The surface this binder covers is a mostly greasy stretch of the target edged with polar loop residues, so a good partner has to offer bulk and hydrogen bonds side by side. The target is a blue (type 1) copper domain-containing protein from an unclassified Gemmatimonadota bacterium; proteins of this family typically shuttle electrons through a bound copper ion. The binder is a 73-residue helical minibinder.

Everything below, structures and outcomes alike, is a computer model's prediction of binding; nothing has been measured.

Target: MRRIQWIVAAALAALTACGGATSPLGGGGDGGGGGGASPVGHVTVGNIFFRSAHNGSQNPAVDTIAAGESVTWTWNAAGSHTVQSTGVPPEIFRNSVVMAGANDTYTVTFRNPGTYSYDCAIHGSAMTGTIVVQ
Starting binder: MKEELEVFKKLYYEVKKLKKKYLESDEKSYYTYYYFKYYVKIFFKLYKSGDKDAFSMLKKQFKKRYAKFILKQ

In the starting model, binder helix 2 does much of the work. Its Tyr30, Tyr31, Tyr35, Tyr38 and Tyr39 reach target residues from Thr22 to Ser96, while Ile42, Lys45 and Leu46 cover the target's Thr82, Val98 and Ile122. Binder helix 3 adds Ala54, Met57, Leu58 and Gln61 around the target's Ala121, Ile122 and His123, plus a salt bridge from Arg65 to the target's Asp119. Asp51, in a binder loop, hydrogen-bonds to the target's Ser80.

Each trial changes the current lead, meaning the best design so far. Mutations arrive in groups, so an outcome belongs to the group unless another trial separates its members.

Trial 1 combines K19F in helix 1, Y39S in helix 2, and A54L and Q61Y in helix 3. The set is predicted to be very harmful, and the current lead stays. In the lead, Tyr39 lies against the target's Gln84, Ala54 against Ile122 and Gln61 against His123, while Lys19 has no lasting contact. The model finds no reliable placement for the variant, so its new contacts can't be read. One possible factor is that serine at 39 gives up a large aromatic ring.

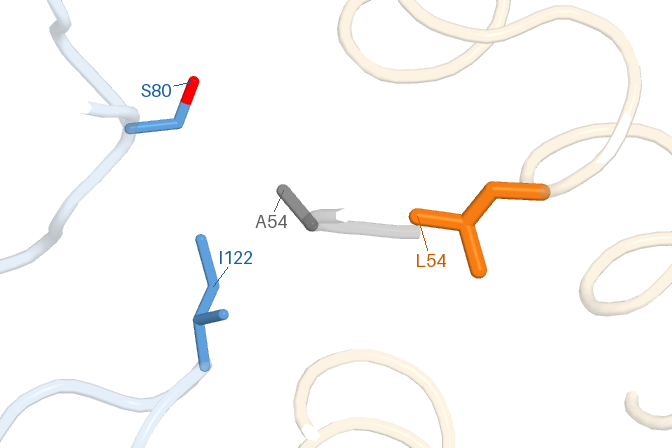
Close-up of A54L, with the variant laid onto the earlier design's pose: old side chain gray, new one orange, and the target's Ser80 and Ile122 blue. These views use one predicted model apiece and draw its polar contacts as dashes; a bond that most other predictions lack is treated as absent in the text.

Trial 2 brings L18I, K20Y and E24D in helix 1 and Y31W in helix 2. Together they are predicted to be harmless, with no real change in rank, so they are not carried forward. Trp31 still covers the target's Pro89 and Ile92, as Tyr31 did, probably because both side chains are large and aromatic. Ile18 picks up the target's Arg3, while Tyr20 and Asp24 touch nothing consistently. The binder also shifts: Ile42 gains the target's Ile122 and Tyr39 loses Gln84.

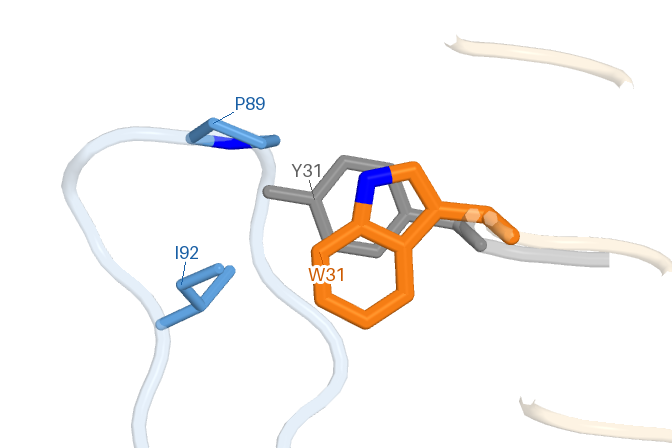
Close-up of Y31W, with the old binder laid onto the new pose and the target's Pro89 and Ile92 drawn.

Trial 3 tests L18E in helix 1, K28R in helix 2 and M57I in helix 3. It scores below the current lead, which is kept. Ile57 holds the same two target residues as Met57, Ile122 and His123. Glu18 finds no partner, and Arg28 only grazes the target's Val8 and Leu12. The binder moves, though: Tyr35 gives up Gln84 and the backbone of Ser85 for Leu15, and Tyr31 leaves Pro89. Those lost contacts may contribute to the drop, but no single mutation can be blamed.

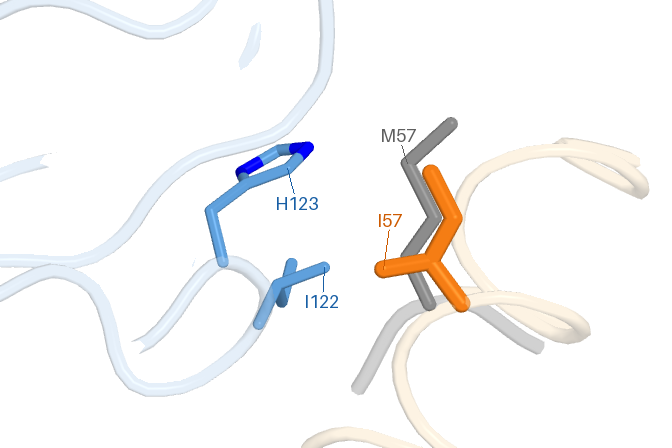
Close-up of M57I with the target's Ile122 and His123 drawn.

Trial 4 pairs K37L in helix 2 with M57A and Q61S in helix 3. The predicted effect is neutral, and the current lead remains. Ala57 has only marginal contact with the target's Ile122 and His123, as expected from its small size. Ser61 exchanges Gln61's contact with His123 for a hydrogen bond to the backbone of Ala121. Leu37, like Lys37, has no lasting target contact. The binder takes up a different pose here, so a residue-by-residue comparison is loose.

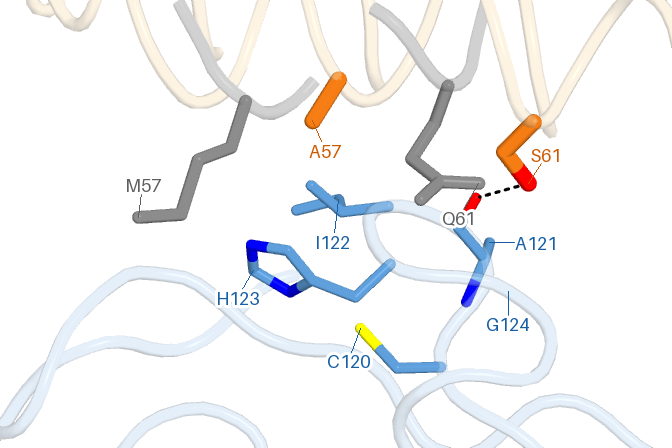
Close-up of Q61S and M57A with the target's Cys120, Ala121, Ile122, His123 and Gly124 drawn.

Trial 5 joins S29Q and Y30R in helix 2 to M57A in helix 3. It comes out level with the current lead in the prediction and is not carried forward. Tyr30's hydrogen bond to the target's Thr22 disappears, and Arg30 makes no lasting contact in its place. Ala57 again does little. After a shift, Ile42 gains the target's Ile122 while Leu58 loses Ala121. The contacts don't show why these gains and losses should balance.

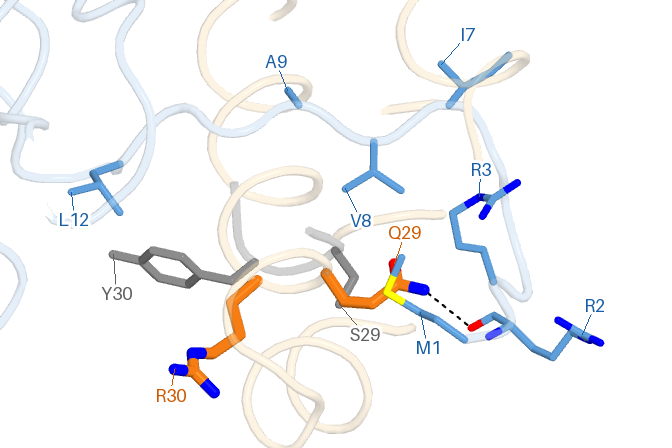
Close-up of Y30R and S29Q with the target's Met1, Arg2, Arg3, Ile7, Val8, Ala9 and Leu12 drawn.

Trial 6 keeps Y30R and M57A but swaps the third mutation for L18I in helix 1. This version, too, is computed to be neither favorable nor unfavorable, so the current lead stands. Ile18 and Arg30 have no lasting partner on the target, and Ala57 stays marginal. Ile42 again gains Ile122, while Leu58 loses Ala121, Tyr39 loses Gln84 and Tyr35 loses its hydrogen bond to the backbone of Ser85. With two trials sharing Y30R and M57A, the pair looks tolerable, though neither mutation has been isolated.

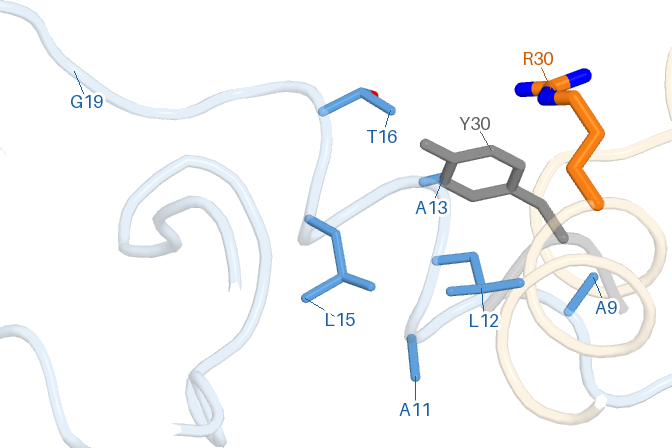
Close-up of Y30R with the target's Ala9, Ala11, Leu12, Ala13, Leu15, Thr16 and Gly19 drawn.

Trial 7 changes S29F, Y31K and K45G in helix 2 and L58Q in helix 3. The predicted effect is strongly negative, and the current lead is retained. Before the change, Tyr31 covers the target's Pro89 and Ile92, Lys45 lies along Val98, and Leu58 sits against Ala121 and Ile122. No dependable pose emerges for the variant. A likely contributor is the polar glutamine at 58, which suits that greasy spot less well than leucine.

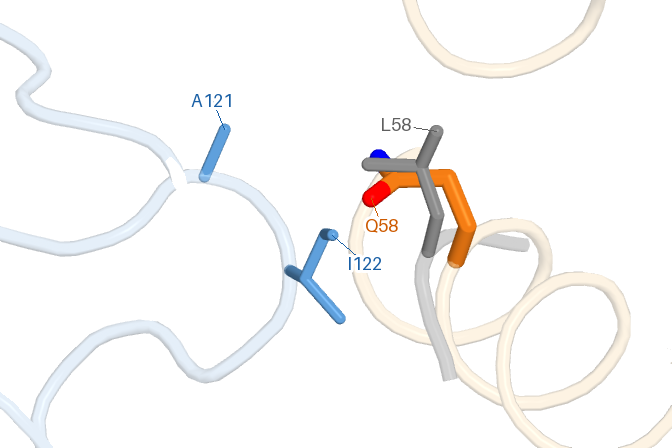
Close-up of L58Q, with the variant laid onto the earlier design's pose and the target's Ala121 and Ile122 drawn.

Trial 8 has V15I in helix 1, S25G in a loop and Y30R in helix 2. This set is predicted to be helpful, and all three mutations carry forward in a new current lead. None of the changed residues makes a lasting target contact, and Tyr30's bond to Thr22 is lost. The visible gains lie elsewhere: after a shift, the binder's Phe8 and Tyr47 both rest on the target's Ile4. How the mutations bring that about isn't clear from the contacts.

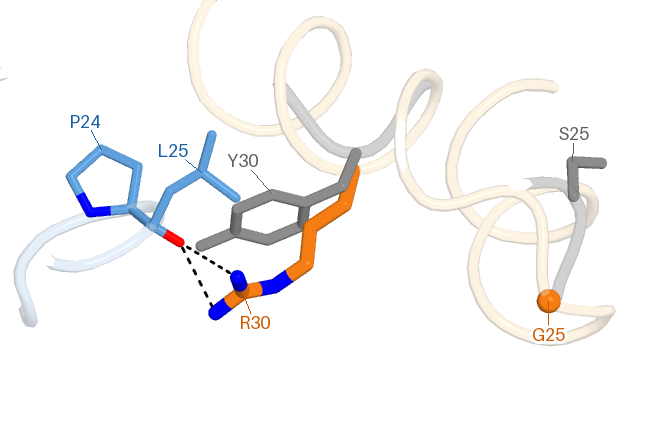
Close-up of Y30R and S25G, with the old binder laid onto the new pose and the target's Pro24 and Leu25 drawn.

Trial 9 introduces Y39N, I42V and S49K, all in helix 2. It falls far below the current lead, which stays. In that lead, Tyr39 hydrogen-bonds to the target's Gln84 and rests on Ala121, Ile42 covers Thr82 and Val98, and Ser49 is free of the target. The variant has no trustworthy pose. Asparagine is polar but lacks the ring, which may matter at 39; the grouping leaves this unproven.

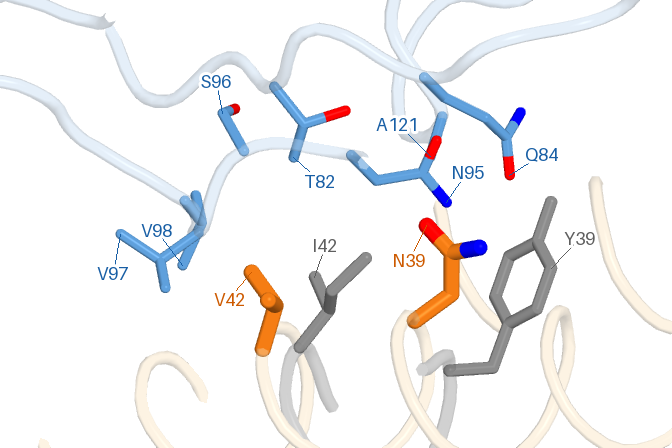
Close-up of I42V and Y39N, with the variant laid onto the earlier design's pose and the target's Thr82, Gln84, Asn95, Ser96, Val97, Val98 and Ala121 drawn.

Trial 10 places Y38R and Y39R in helix 2 alongside A54T in helix 3. The combination is computed to be highly unfavorable, leaving the current lead in place. Tyr38 is a busy residue: it hydrogen-bonds to the target's Thr82 and to the backbone of Ser96, and it lies against Gln84 and Asn95. Tyr39 covers Gln84 and Ala121, and Ala54 meets Ile122. The model can't place the variant with confidence. Swapping two neighboring aromatic rings for positive charges is a plausible part of the trouble.

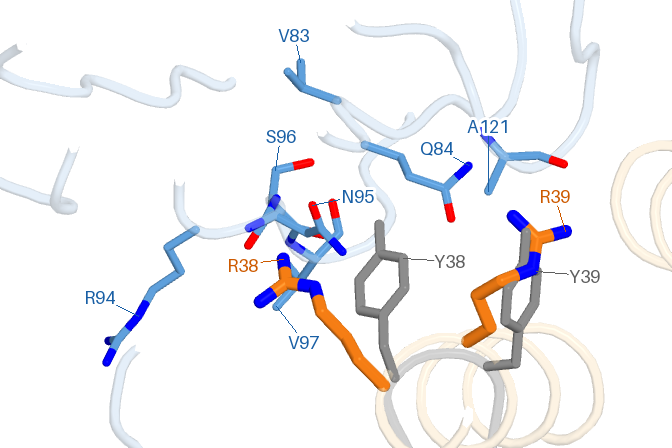
Close-up of Y38R and Y39R, with the variant laid onto the earlier design's pose and the target's Val83, Gln84, Arg94, Asn95, Ser96, Val97 and Ala121 drawn.

Trial 11 consists of Y31F in helix 2 plus A54G and R65E in helix 3. It ends up far behind in the prediction, and the current lead holds. Tyr31 now covers the target's Leu25 and Pro89, Ala54 touches Ile122, and Arg65 forms the salt bridge with Asp119. The variant's pose is too uncertain to interpret. R65E is a reasonable suspect, since it sets a negative charge where the target already has one.

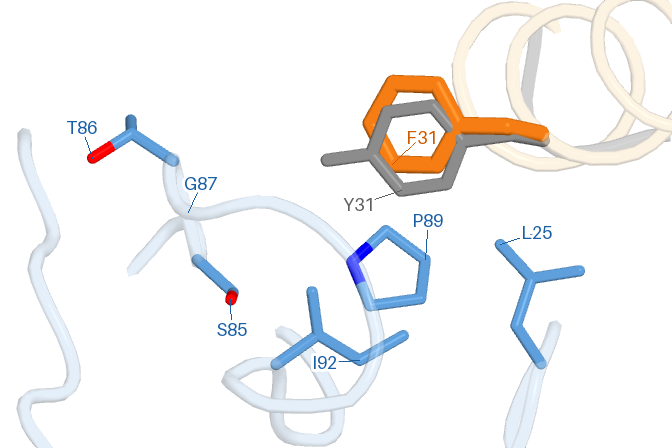
Close-up of Y31F, with the variant laid onto the earlier design's pose and the target's Leu25, Ser85, Thr86, Gly87, Pro89 and Ile92 drawn.

Trial 12 mixes Y31H and K41L in helix 2 with L58A in helix 3. The set is predicted to be harmful, so the current lead is unchanged. His31 keeps Pro89 and trades Leu25 for Ile92, and Leu41 keeps Leu12 and adds Ala21, all on the target. The weaker spot is helix 3: Ala58 retains Ile122 but loses Ala121, and neighboring Ala54 loses Ile122. Alanine's smaller size probably leaves that patch less well covered, despite new contacts elsewhere.

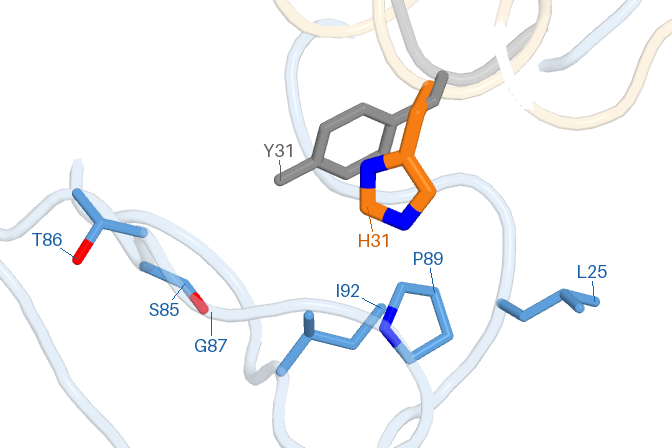
Close-up of Y31H with the target's Leu25, Ser85, Thr86, Gly87, Pro89 and Ile92 drawn.

Trial 13 groups E27V, K37M and Y39L, again all in helix 2. It comes out behind in the prediction, and nothing is carried forward. Met37 still touches the target's Leu15, as Lys37 does, and position 27 stays free of the target. Leu39, however, makes no lasting contact, so Tyr39's links to Gln84 and Ala121 are gone. Leucine is greasy but can't supply the hydrogen bond, which may be part of the loss.

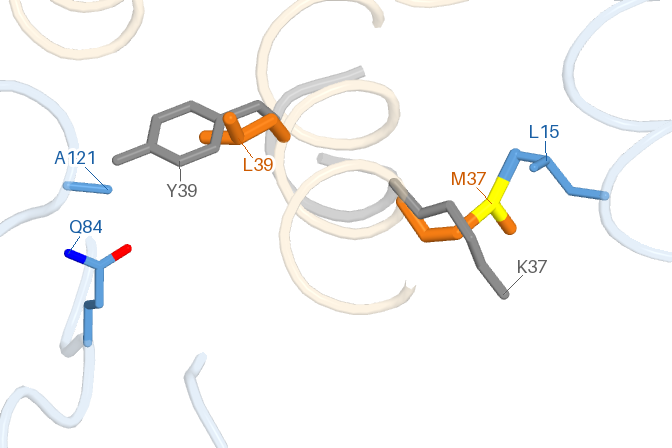
Close-up of K37M and Y39L with the target's Leu15, Gln84 and Ala121 drawn.

Trial 14 contains K19W in helix 1, R30V and Y38Q in helix 2, and R65K in helix 3. The predicted effect is heavily negative, and the current lead survives. This time the pose is readable. Val30 gains the target's Val8 and Leu12, but Gln38 only brushes Asn95, and Lys65 no longer pairs with Asp119 although it keeps the positive charge. Phe8 also loses Ile4 and Val8. Losing most of Tyr38's contacts along with the salt bridge plausibly outweighs the gain at 30.

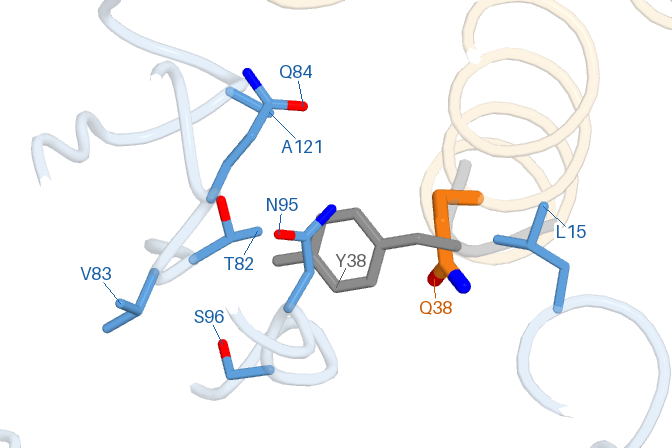
Close-up of Y38Q with the target's Leu15, Thr82, Val83, Gln84, Asn95, Ser96 and Ala121 drawn.

Trial 15 applies K37A, Y38A and L46F, all in helix 2. It is predicted to be severely harmful, and the current lead is kept. Lys37 rests on the target's Leu15, Leu46 on Val98 and Ile122, and Tyr38 has its full set of contacts before the change. No convincing pose is available afterward. Alanine at 38 can offer neither the ring nor the hydroxyl, a likely contributor.

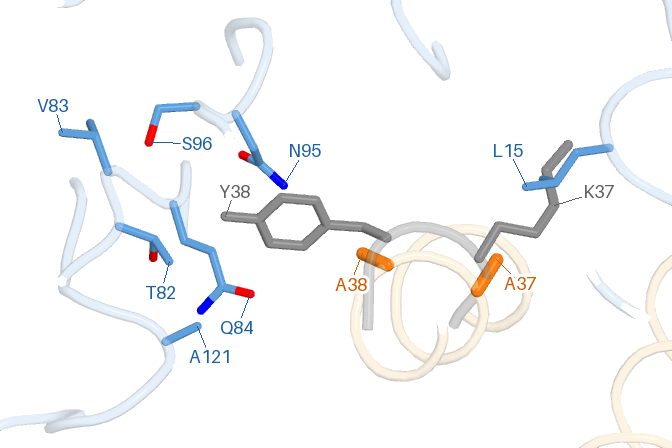
Close-up of Y38A and K37A, with the variant laid onto the earlier design's pose and the target's Leu15, Thr82, Val83, Gln84, Asn95, Ser96 and Ala121 drawn.

Trial 16 swaps three helix 2 tyrosines: Y31H, Y34N and Y35K. The change is computed to be harmless, essentially a tie, and the current lead stays as it is. His31 keeps the target's Pro89 but not Leu25, and Asn34 barely reaches Ala21 and Thr22. Lys35 loses Asn95 yet hydrogen-bonds to both Gln84 and the backbone of Ser85. Its long, polar side chain may make up for the missing ring.

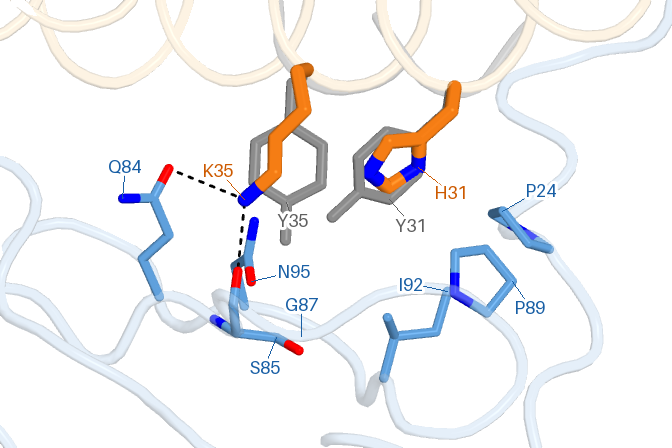
Close-up of Y35K and Y31H with the target's Pro24, Gln84, Ser85, Gly87, Pro89, Ile92 and Asn95 drawn.

Trial 17 assembles Y35R, I42V and K45Q in helix 2 with I70V in helix 4. It scores above the current lead, and all four mutations are carried forward. Arg35 hydrogen-bonds to the target's Gln84 and to the backbone of Ser85, while still lying against Gln84. Val42 keeps Thr82 and Val98, and Gln45 adds a hydrogen bond to the backbone of Val98. Position 70 stays clear of the target. The added polar contacts at 35 and 45 may help, but their shares can't be separated.

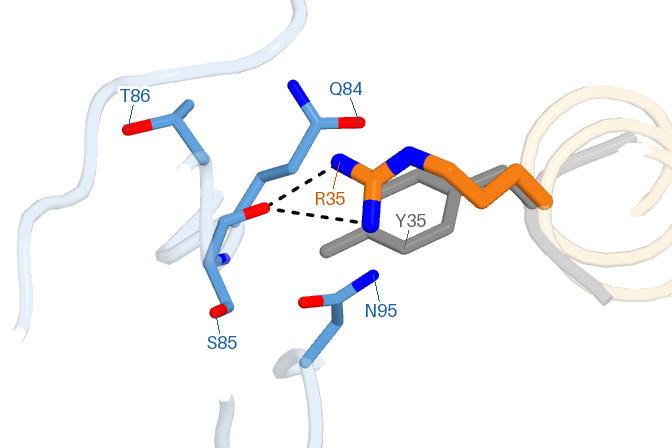
Close-up of Y35R with the target's Gln84, Ser85, Thr86 and Asn95 drawn.

The design from trial 17 is the overall best, computed to be far ahead of the starting binder. It carries V15I, S25G, Y30R, Y35R, I42V, K45Q and I70V.

Final binder: MKEELEVFKKLYYEIKKLKKKYLEGDEKSRYTYYRFKYYVKVFFQLYKSGDKDAFSMLKKQFKKRYAKFVLKQ

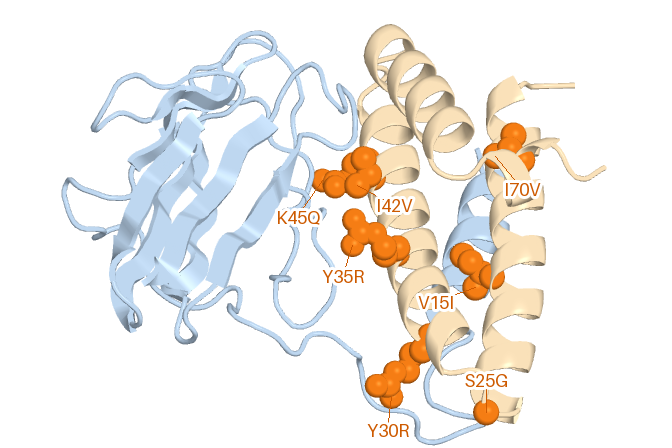
The whole final complex, with the target pale blue, the binder pale orange and the side chains that differ from the start shown as orange spheres.

So what does this target want from a binder? The predictions favor keeping tyrosine at 38 and 39, where a ring and a hydroxyl serve the target's Thr82, Gln84, Asn95 and Ser96. Every trial that replaces either one falls behind, though always with other mutations alongside. Arg65 also looks worth keeping opposite the target's Asp119: glutamate and lysine both appear in sets that do much worse.

Around the target's Ala121 and Ile122, keep Leu58 and be careful with Ala54. Glutamine or alanine at 58, and leucine, threonine or glycine at 54, all occur in losing groups. Position 57 is more forgiving, since alanine there appears in three neutral sets.

At 35, a long side chain that can hydrogen-bond to Gln84 and the backbone of Ser85 is favored; lysine is tolerated and arginine is part of a winning set. Glutamine at 45 offers similar polar reach toward Val98, whereas glycine sits in a failed group. Valine at 42 still covers Thr82 and Val98, but it appears in one strong loss and one gain, so its own effect is open. Position 31 accepts tryptophan or histidine in neutral sets, though histidine also appears in a losing one.

Finally, the best model has Phe8, Phe44 and Tyr47 on the target's Ile4, which suggests that greasy or aromatic side chains suit that end. What to avoid, on these predictions, is trimming the tyrosines at 38 and 39, putting a negative charge near Asp119, or placing polar groups against Ile122.